# Reshaping a minibinder against a coral NLR protein

The target was NLR family CARD domain-containing protein 3 from the coral family Acroporidae, and the sequence used may represent a single domain of it.

Target sequence: MLVWLPFSHSRFTKELAAVCIESLKTNSTVTKLVLHRCNIDDADAAELAEQLKENSTLTLLELRNNAIGNDGAGALAKGLKENSKLTSLNLSANDIGDVGADALAKELKENSTLTLLDLSVNNIGEVGADALAKGLKENSTLTWLNLSGNAIGNDGADALAKGLKGNTTLTVAGL

The binder was a 77-residue minibinder with three helices.

Starting design: PSEIERELEQIIKDFRAVLQNKELTPYEALRRKLELLVRAAKLIRELEGREGDTEYDEYFKRFEREYKREMEENKPQ

Computed backbone of the complex, before any changes:
Amino acid sequence: MLVWLPFSHSRFTKELAAVCIESLKTNSTVTKLVLHRCNIDDADAAELAEQLKENSTLTLLELRNNAIGNDGAGALAKGLKENSKLTSLNLSANDIGDVGADALAKELKENSTLTLLDLSVNNIGEVGADALAKGLKENSTLTWLNLSGNAIGNDGADALAKGLKGNTTLTVAGL
Amino acid sequence: PSEIERELEQIIKDFRAVLQNKELTPYEALRRKLELLVRAAKLIRELEGREGDTEYDEYFKRFEREYKREMEENKPQ
Repeated sequence: MLVWLPFSHSRFTKELAAVCIESLKTNSTVTKLVLHRCNIDDADAAELAEQLKENSTLTLLELRNNAIGNDGAGALAKGLKENSKLTSLNLSANDIGDVGADALAKELKENSTLTLLDLSVNNIGEVGADALAKGLKENSTLTWLNLSGNAIGNDGADALAKGLKGNTTLTVAGL
Repeated sequence: PSEIERELEQIIKDFRAVLQNKELTPYEALRRKLELLVRAAKLIRELEGREGDTEYDEYFKRFEREYKREMEENKPQ
């Protein structure tokens, strides 16, 4: 069942997003949460990650166009470690760098439920690309990863190609 | 607080109540959420002076379309 907030940068949009986040621990009917342009920052992402540890119904989480940096990405990675229901995570157009990409890659090494990860339009460079290649080398459940609009470069693309050579399930966009 | 702000604060309370109500059918929950969020979006647009913001308008159209699609999929027979 869908929760999708109308976008805005007002305190009321952020308050509505906070209500959605806090409800995940006890709500058993929400399966899709769309918080596009809700002024979600690292602290909000950390709270959302804590709620994900308790929630068993959410399958789709869209956090496009927020202000999530490395710390928020790291928190979400820890939430994914303890969540076995989320299949789609969109973190496009945030402020995630190599450190955040590494944190996500480490959890994806062991995660067997996420099938779609969108990291487009962030600040991921070749170091983050290498981390993702290493974390996803033996991941067999992720089918789609979007890295377009980052700063991966030729060396990053080469690291991904080499690191994922044996992976037959994953499609990487934005190389 | 302004009248718009008081209305938004009430919408937030009502929205929280919908999310916490375990007795609503999927269709009823979607319908109530749509009504509250449409009202909130219009009030926020007015409060922030976003009339004529085409990106906001297109995003709002997508939002309504997706809610209506989900409601149709959960419509009682």

The site lay near the target's N-terminus. It included a strand from Met1 to Leu5, a loop from Pro6 to Arg11 and one face of the following helix, along with neighbors such as Asn27, Lys32, His36 and Arg37.

Every structure and outcome described here came from computation, and no affinity was measured. Each round made one or two substitutions in the binder and compared the result with the working design, the best one up to that point. Substitutions were carried forward only when they improved on it.

## Contacts along the binder's three helices

Round 1 combined Leu19Asn and Phe63Gln. In the binder's first helix, Leu19 had rested against target Val19 and Ser23 and made a backbone hydrogen bond to target Asn27. In the third, Phe63 had covered target Trp4 and Pro6.

The pair was predicted to bind worse. Asn19 kept only target Ser23, and Gln63 only target Trp4. Polar amides were probably poor replacements on these largely nonpolar surfaces, although neither substitution could be blamed individually.

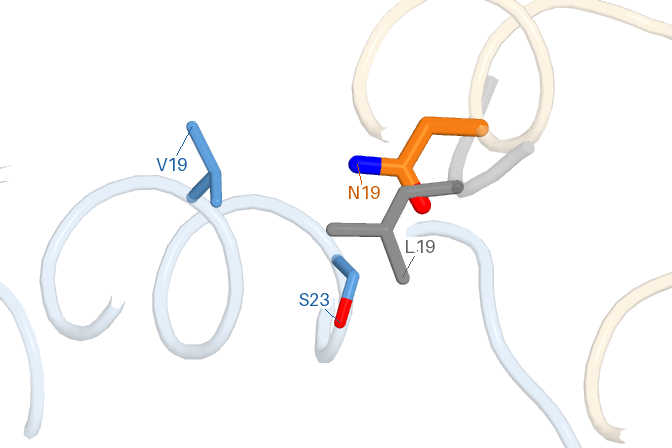
Leu19Asn near target Val19 and Ser23, with the old binder laid onto the new pose; in the close-ups the old side chain is gray, the new one orange and target residues blue. These views use one predicted model apiece and draw its polar contacts as dashes; the text goes by what most predictions agree on, which may be fewer bonds.

Round 2 made Leu30Asn and Ile44Val in the second helix, where Leu30 had touched target Met1 and Ile44 had touched target Phe12.

The modelled interaction got weaker. The binder shifted, leaving Asn30 hydrogen-bonded to target Thr29 and Val44 against target Pro6. Both substitutions removed nonpolar surface, which may have loosened the original seating.

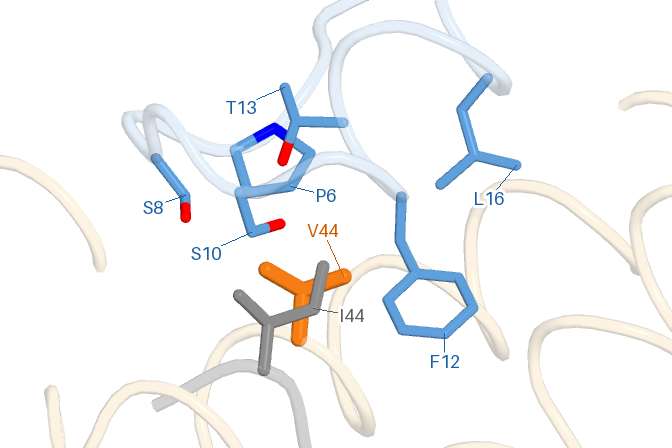
Ile44Val with target Pro6, Ser8, Ser10, Phe12, Thr13 and Leu16.

Round 3 tested Lys33Gln alone. The lysine had donated a hydrogen bond to the backbone of target Leu2.

Predicted binding was much weaker. The binder moved, Gln33 only grazed target Ser23 and Asn27, and binder Phe15 lost target Leu5, Leu16 and Cys20. In this setting, the lysine's bond may have helped hold the binder in register with the strand.

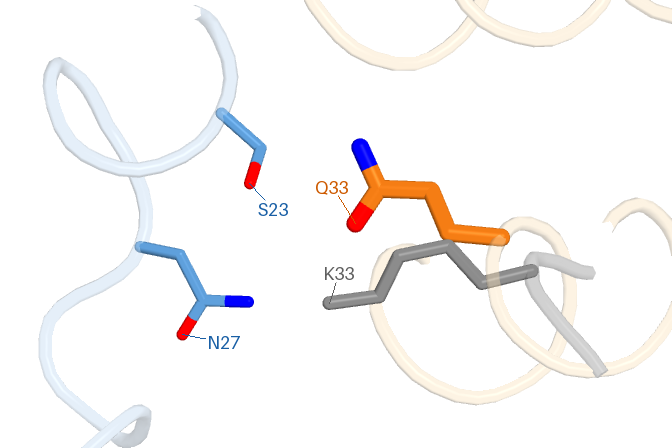
Lys33Gln near target Ser23 and Asn27, with the old binder laid onto the new pose.

## Around the target's first strand and loop

Round 4 paired Leu37Arg with Tyr59Ala. Leu37 had lain against target Leu5 and Pro6. Tyr59 had hydrogen-bonded to target Trp4 and contacted that residue along with target Pro6, Phe7 and His36.

This variant was predicted to bind far more weakly. It could not be placed reliably on the target, so its contacts were unknown. A charge in a nonpolar patch, the loss of a large ring, or both could have been responsible.

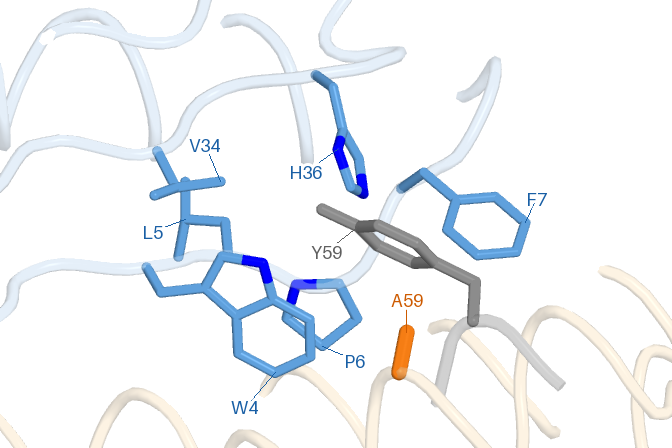
Tyr59Ala with target Trp4, Leu5, Pro6, Phe7, Val34 and His36.

Round 5 combined Lys33Gln with Tyr59Glu. These replaced the lysine bonded to the backbone of target Leu2 and the tyrosine spanning target Trp4, Pro6, Phe7 and His36.

The combination was predicted to bind better, and it became the working design. Neither new side chain made more than glancing contact. However, binder Leu37, Ala40 and Ala41 all gained contact with target Phe7, with Ala41 giving up target Pro6. Removing the tyrosine ring may have let Phe7 settle against the second helix.

Since Lys33Gln alone had fared so badly, Tyr59Glu appeared to make the difference, though it was never tested without Gln33. A substitution's effect can depend heavily on its partners.

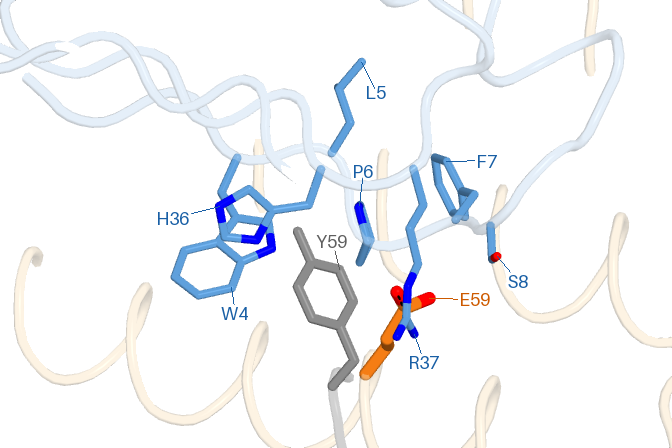
Tyr59Glu with target Trp4, Leu5, Pro6, Phe7, Ser8, His36 and Arg37.

Round 6 made Ala41Gly, removing a methyl group that now touched target Phe7.

The modelled interaction became much weaker. Gly41 merely brushed target Pro6, the binder shifted, and the salt bridge from binder Glu5 to target Arg11 disappeared. The methyl group probably formed part of the seat for Phe7, and glycine may also have destabilized the helix.

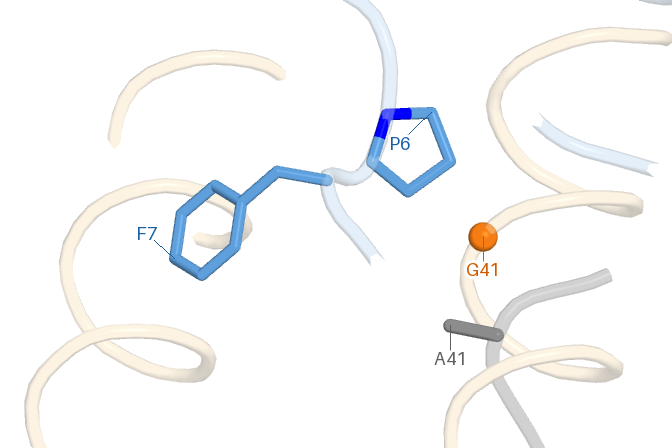
Ala41Gly with target Pro6 and Phe7.

Round 7 introduced Pro26Ile at the start of the second helix, where the proline had scarcely reached target Met1.

The design was predicted to bind more tightly, and Ile26 was carried forward. The isoleucine packed against target Met1, while elsewhere binder Phe15 gained target Val19 and binder Leu37 lost target Pro6. The larger nonpolar side chain likely gave the methionine better cover.

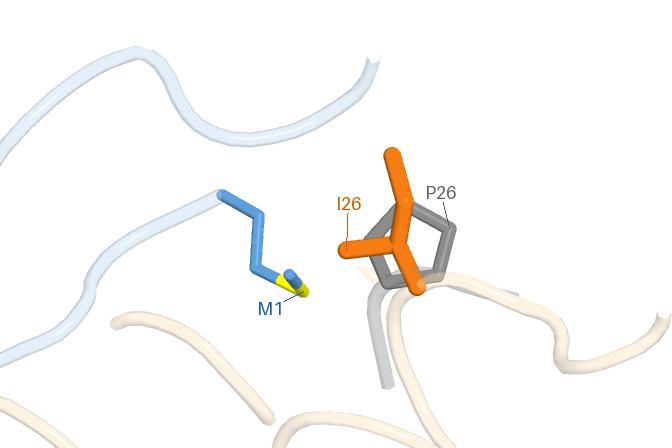
Pro26Ile with target Met1.

## The interface margins and the target's helix

Round 8 reversed a charge with Lys42Glu. The lysine had made no consistent contact with the target.

Predicted binding was about the same, and the working design kept Lys42. The glutamate found no steady partner either, which probably explained why the charge mattered so little.

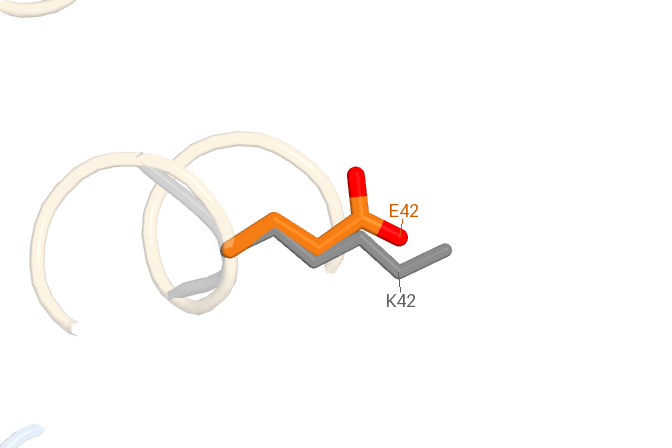
Lys42Glu, with no target residue close enough to be drawn.

Round 9 combined Glu9Tyr and Ile44Met. Glu9 had lacked a stable target contact, whereas Ile44 had sat against target Phe7 and Phe12.

The modelled interaction was essentially unchanged, so neither was kept. Tyr9 reached target Phe12, and Met44 preserved both contacts of the isoleucine. Binder Glu59, which by then hydrogen-bonded to target Trp4 and touched target Pro6, traded that bond and the Pro6 contact for a salt bridge with target Arg64. The gains and losses may have cancelled.

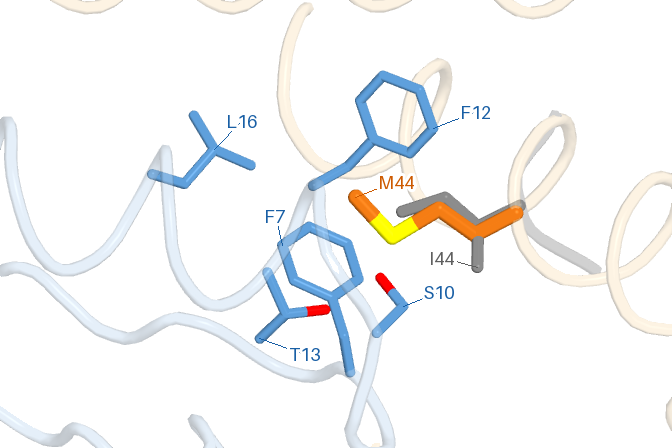
Ile44Met with target Phe7, Ser10, Phe12, Thr13 and Leu16.

Round 10 made Leu19Ile and Glu66Asp. Leu19 had contacted target Cys20 and Ser23, with its backbone bond to target Asn27, and Glu66 had lain against target Trp4.

The pair was predicted to bind worse. Both new residues retained those contacts, binder Phe15 lost target Leu5, and binder Glu59 paired with target Arg64. These small changes did not clearly explain the decline.

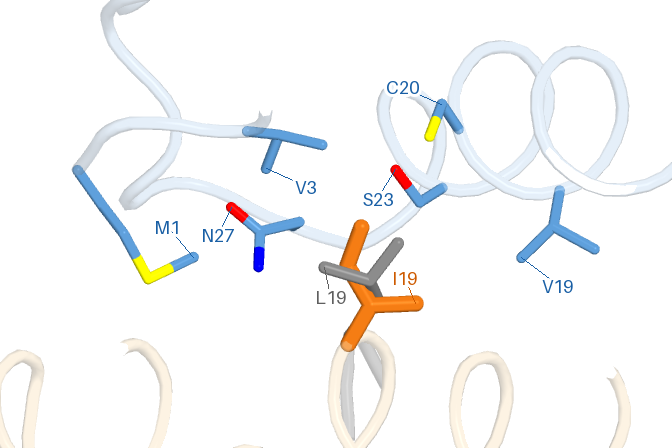
Leu19Ile with target Met1, Val3, Val19, Cys20, Ser23 and Asn27.

## Both sides of the target's first strand

Round 11 tested Phe63Met, replacing the ring that lay against target Trp4 and Pro6.

Predicted binding was stronger, and Met63 entered the working design. It kept both contacts, while binder Gln33 and Glu70 each gained a hydrogen bond to the backbone of target Leu2. Binder Phe15 picked up target Val3 in place of Val19, and binder Leu37 lost target Leu5.

Methionine is nonpolar like phenylalanine but more flexible, so it may have let the strand settle closer. Unlike the glutamine of round 1, it also maintained contact with target Pro6.

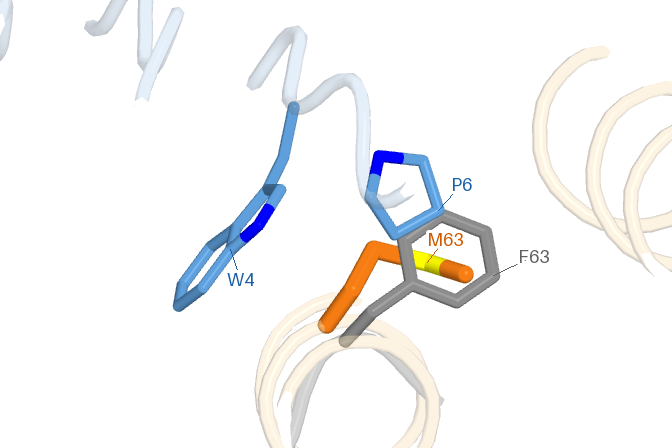
Phe63Met with target Trp4 and Pro6.

Round 12 paired Leu37Phe with Glu48Asp. Leu37 had touched target Phe7. Glu48 had rested on target Ser10, hydrogen-bonding to it and to the backbone of target Arg11.

The modelled interaction got weaker. Phe37 reached target Leu5, Pro6 and Phe7, but Asp48 had no lasting contact, and binder Gln33 lost its bond to the strand. Aspartate was probably too short to reach the loop, although the bulkier ring could also have disturbed the fit.

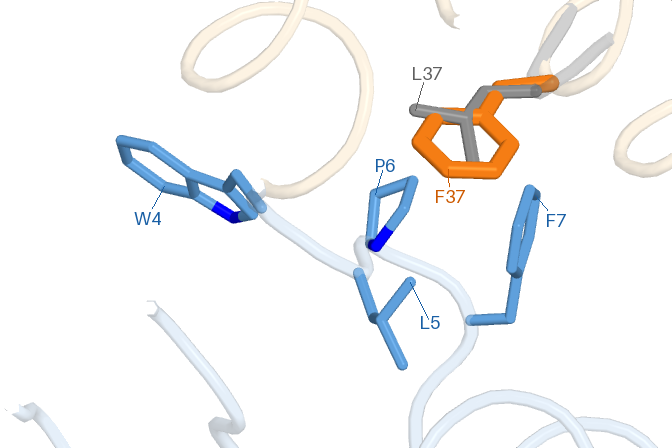
Leu37Phe with target Trp4, Leu5, Pro6 and Phe7.

Round 13 made Glu66Asp by itself, shortening a side chain that lay against target Trp4.

Predicted binding hardly changed, and Glu66 stayed. The aspartate still touched the tryptophan. This suggested that Leu19Ile had caused the decline in round 10, perhaps because isoleucine branches closer to the backbone, though the working design had changed in between.

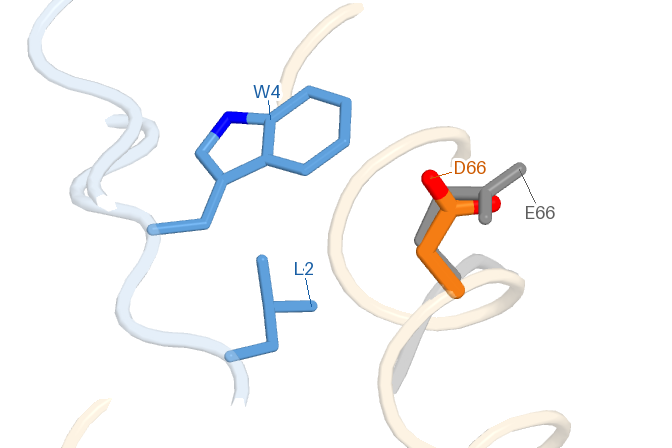
Glu66Asp with target Leu2 and Trp4.

## Along the target's helix and the adjoining strand

Round 14 placed Lys22Phe in the loop after the binder's first helix. The lysine had made only faint contact with target Thr26.

The variant was predicted to bind about as well as before and was not adopted. Phe22 packed on the threonine, but a small polar residue at the rim probably offered the ring little to bury. Elsewhere, binder Arg62 and Arg69 came near the like charges of target Arg64 and Lys32, respectively, which may have offset any gain.

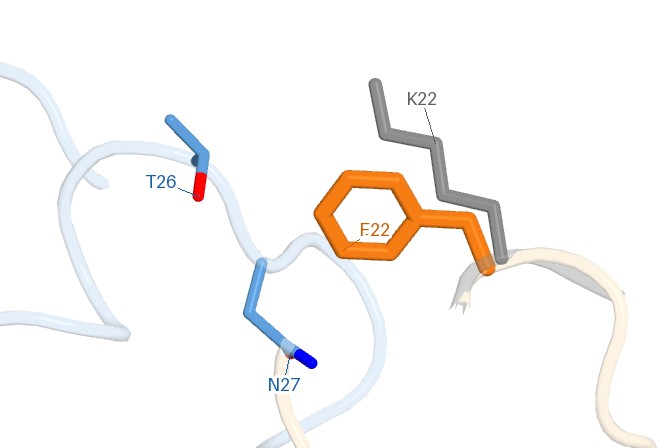
Lys22Phe with target Thr26 and Asn27.

Round 15 made Phe15Arg. The phenylalanine had bridged the target's strand and helix, touching Val3, Leu5, Leu16 and Cys20.

Predicted binding was far weaker. Arg15 retained only target Leu16, and binder Leu37 and Ala40 both lost target Phe7. A charged side chain was likely a poor match for this hydrophobic pocket, and the disturbance seemed to spread to the second helix.

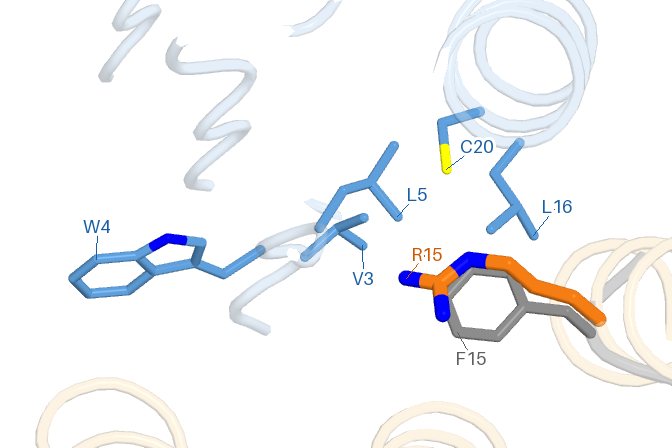
Phe15Arg with target Val3, Trp4, Leu5, Leu16 and Cys20.

Round 16 combined Phe15Val and Glu48Lys, replacing the ring in that same pocket and the glutamate bonded to target Ser10 and the backbone of target Arg11.

The design was predicted to bind more weakly. Val15 reached only target Leu16, and Lys48 bonded instead to target Ser8 and the backbone of target His9. Binder Ile44 lost target Ser10 and Phe12. Valine was probably too small to span the pocket, but its effect could not be separated from the charge reversal.

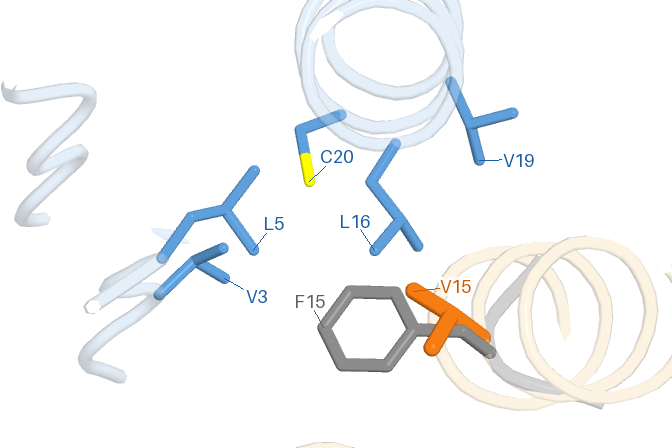
Phe15Val with target Val3, Leu5, Leu16, Val19 and Cys20.

Round 17 tested Ala29Ser, where the alanine had touched target Met1.

The modelled interaction stayed roughly level, and Ala29 was retained. Serine held the same contact, presumably because it is similar in size. Binder Phe15 lost target Cys20 and binder Gln33 lost its strand hydrogen bond, with no clear cost.

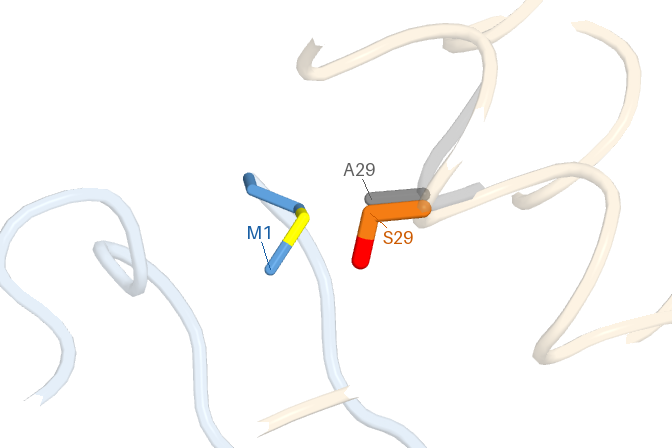
Ala29Ser with target Met1.

Round 18 made Leu37Ala, trimming a side chain that had pressed against target Phe7.

This variant was predicted to bind worse. Ala37 just skimmed target Pro6, and binder Ile44 lost target Phe12. The leucine's bulk probably helped support the loop against the second helix.

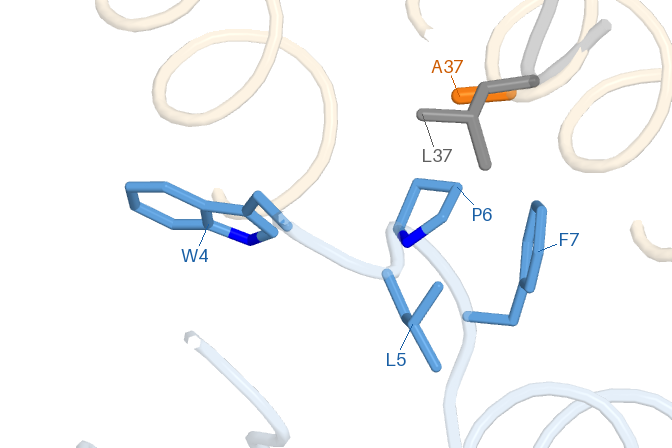
Leu37Ala with target Trp4, Leu5, Pro6 and Phe7.

## The interface as a whole

The best design was the one from round 11, carrying Pro26Ile, Lys33Gln, Tyr59Glu and Phe63Met. It was predicted to bind far better than the starting design, and its interface was modelled with confidence.

Final design: PSEIERELEQIIKDFRAVLQNKELTIYEALRRQLELLVRAAKLIRELEGREGDTEYDEEFKRMEREYKREMEENKPQ

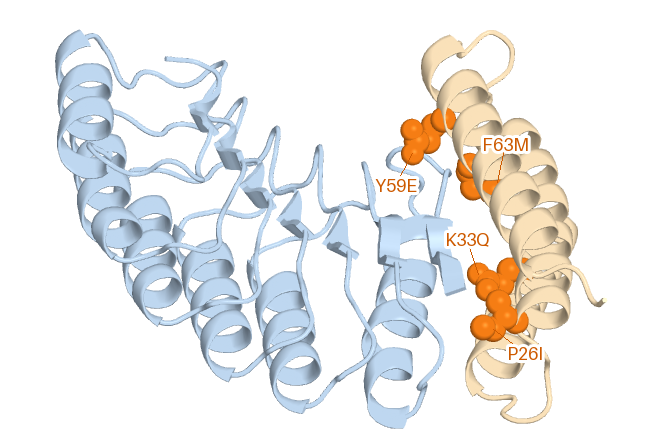
The whole final complex, with the target pale blue, the binder pale orange and side chains that differ from the start shown as orange spheres.

The predictions favored nonpolar packing around the target's strand and loop. Binder position 15 did best with a large hydrophobic ring spanning target Val3, Leu5, Leu16 and Cys20. Binder Leu37, Ala40, Ala41 and Ile44 formed a seat for target Phe7. Isoleucine at binder position 26 covered target Met1 alongside Ala29 and Leu30, and flexible methionine at position 63 suited target Trp4 and Pro6. Leucine remained the preferred residue at binder position 19, against the target's helix.

Polar contacts framed this core. Binder Gln33 and Glu70 bonded to the backbone of target Leu2, and binder Glu48 reached target Ser10 and Arg11. Glutamine at position 33 was favored only in company with glutamate at 59. Substitutions at binder positions 22, 29, 42 and 66 made little predicted difference.

The predictions argued most strongly against a charge at binder position 15, glycine at 41 and Lys33Gln with Tyr59 still present. They also disfavored shrinking Leu37. Evidence from paired substitutions, which was less certain, counted against polar or charged residues at positions 19, 30, 37 and 63, and against shortening Glu48 or reversing its charge.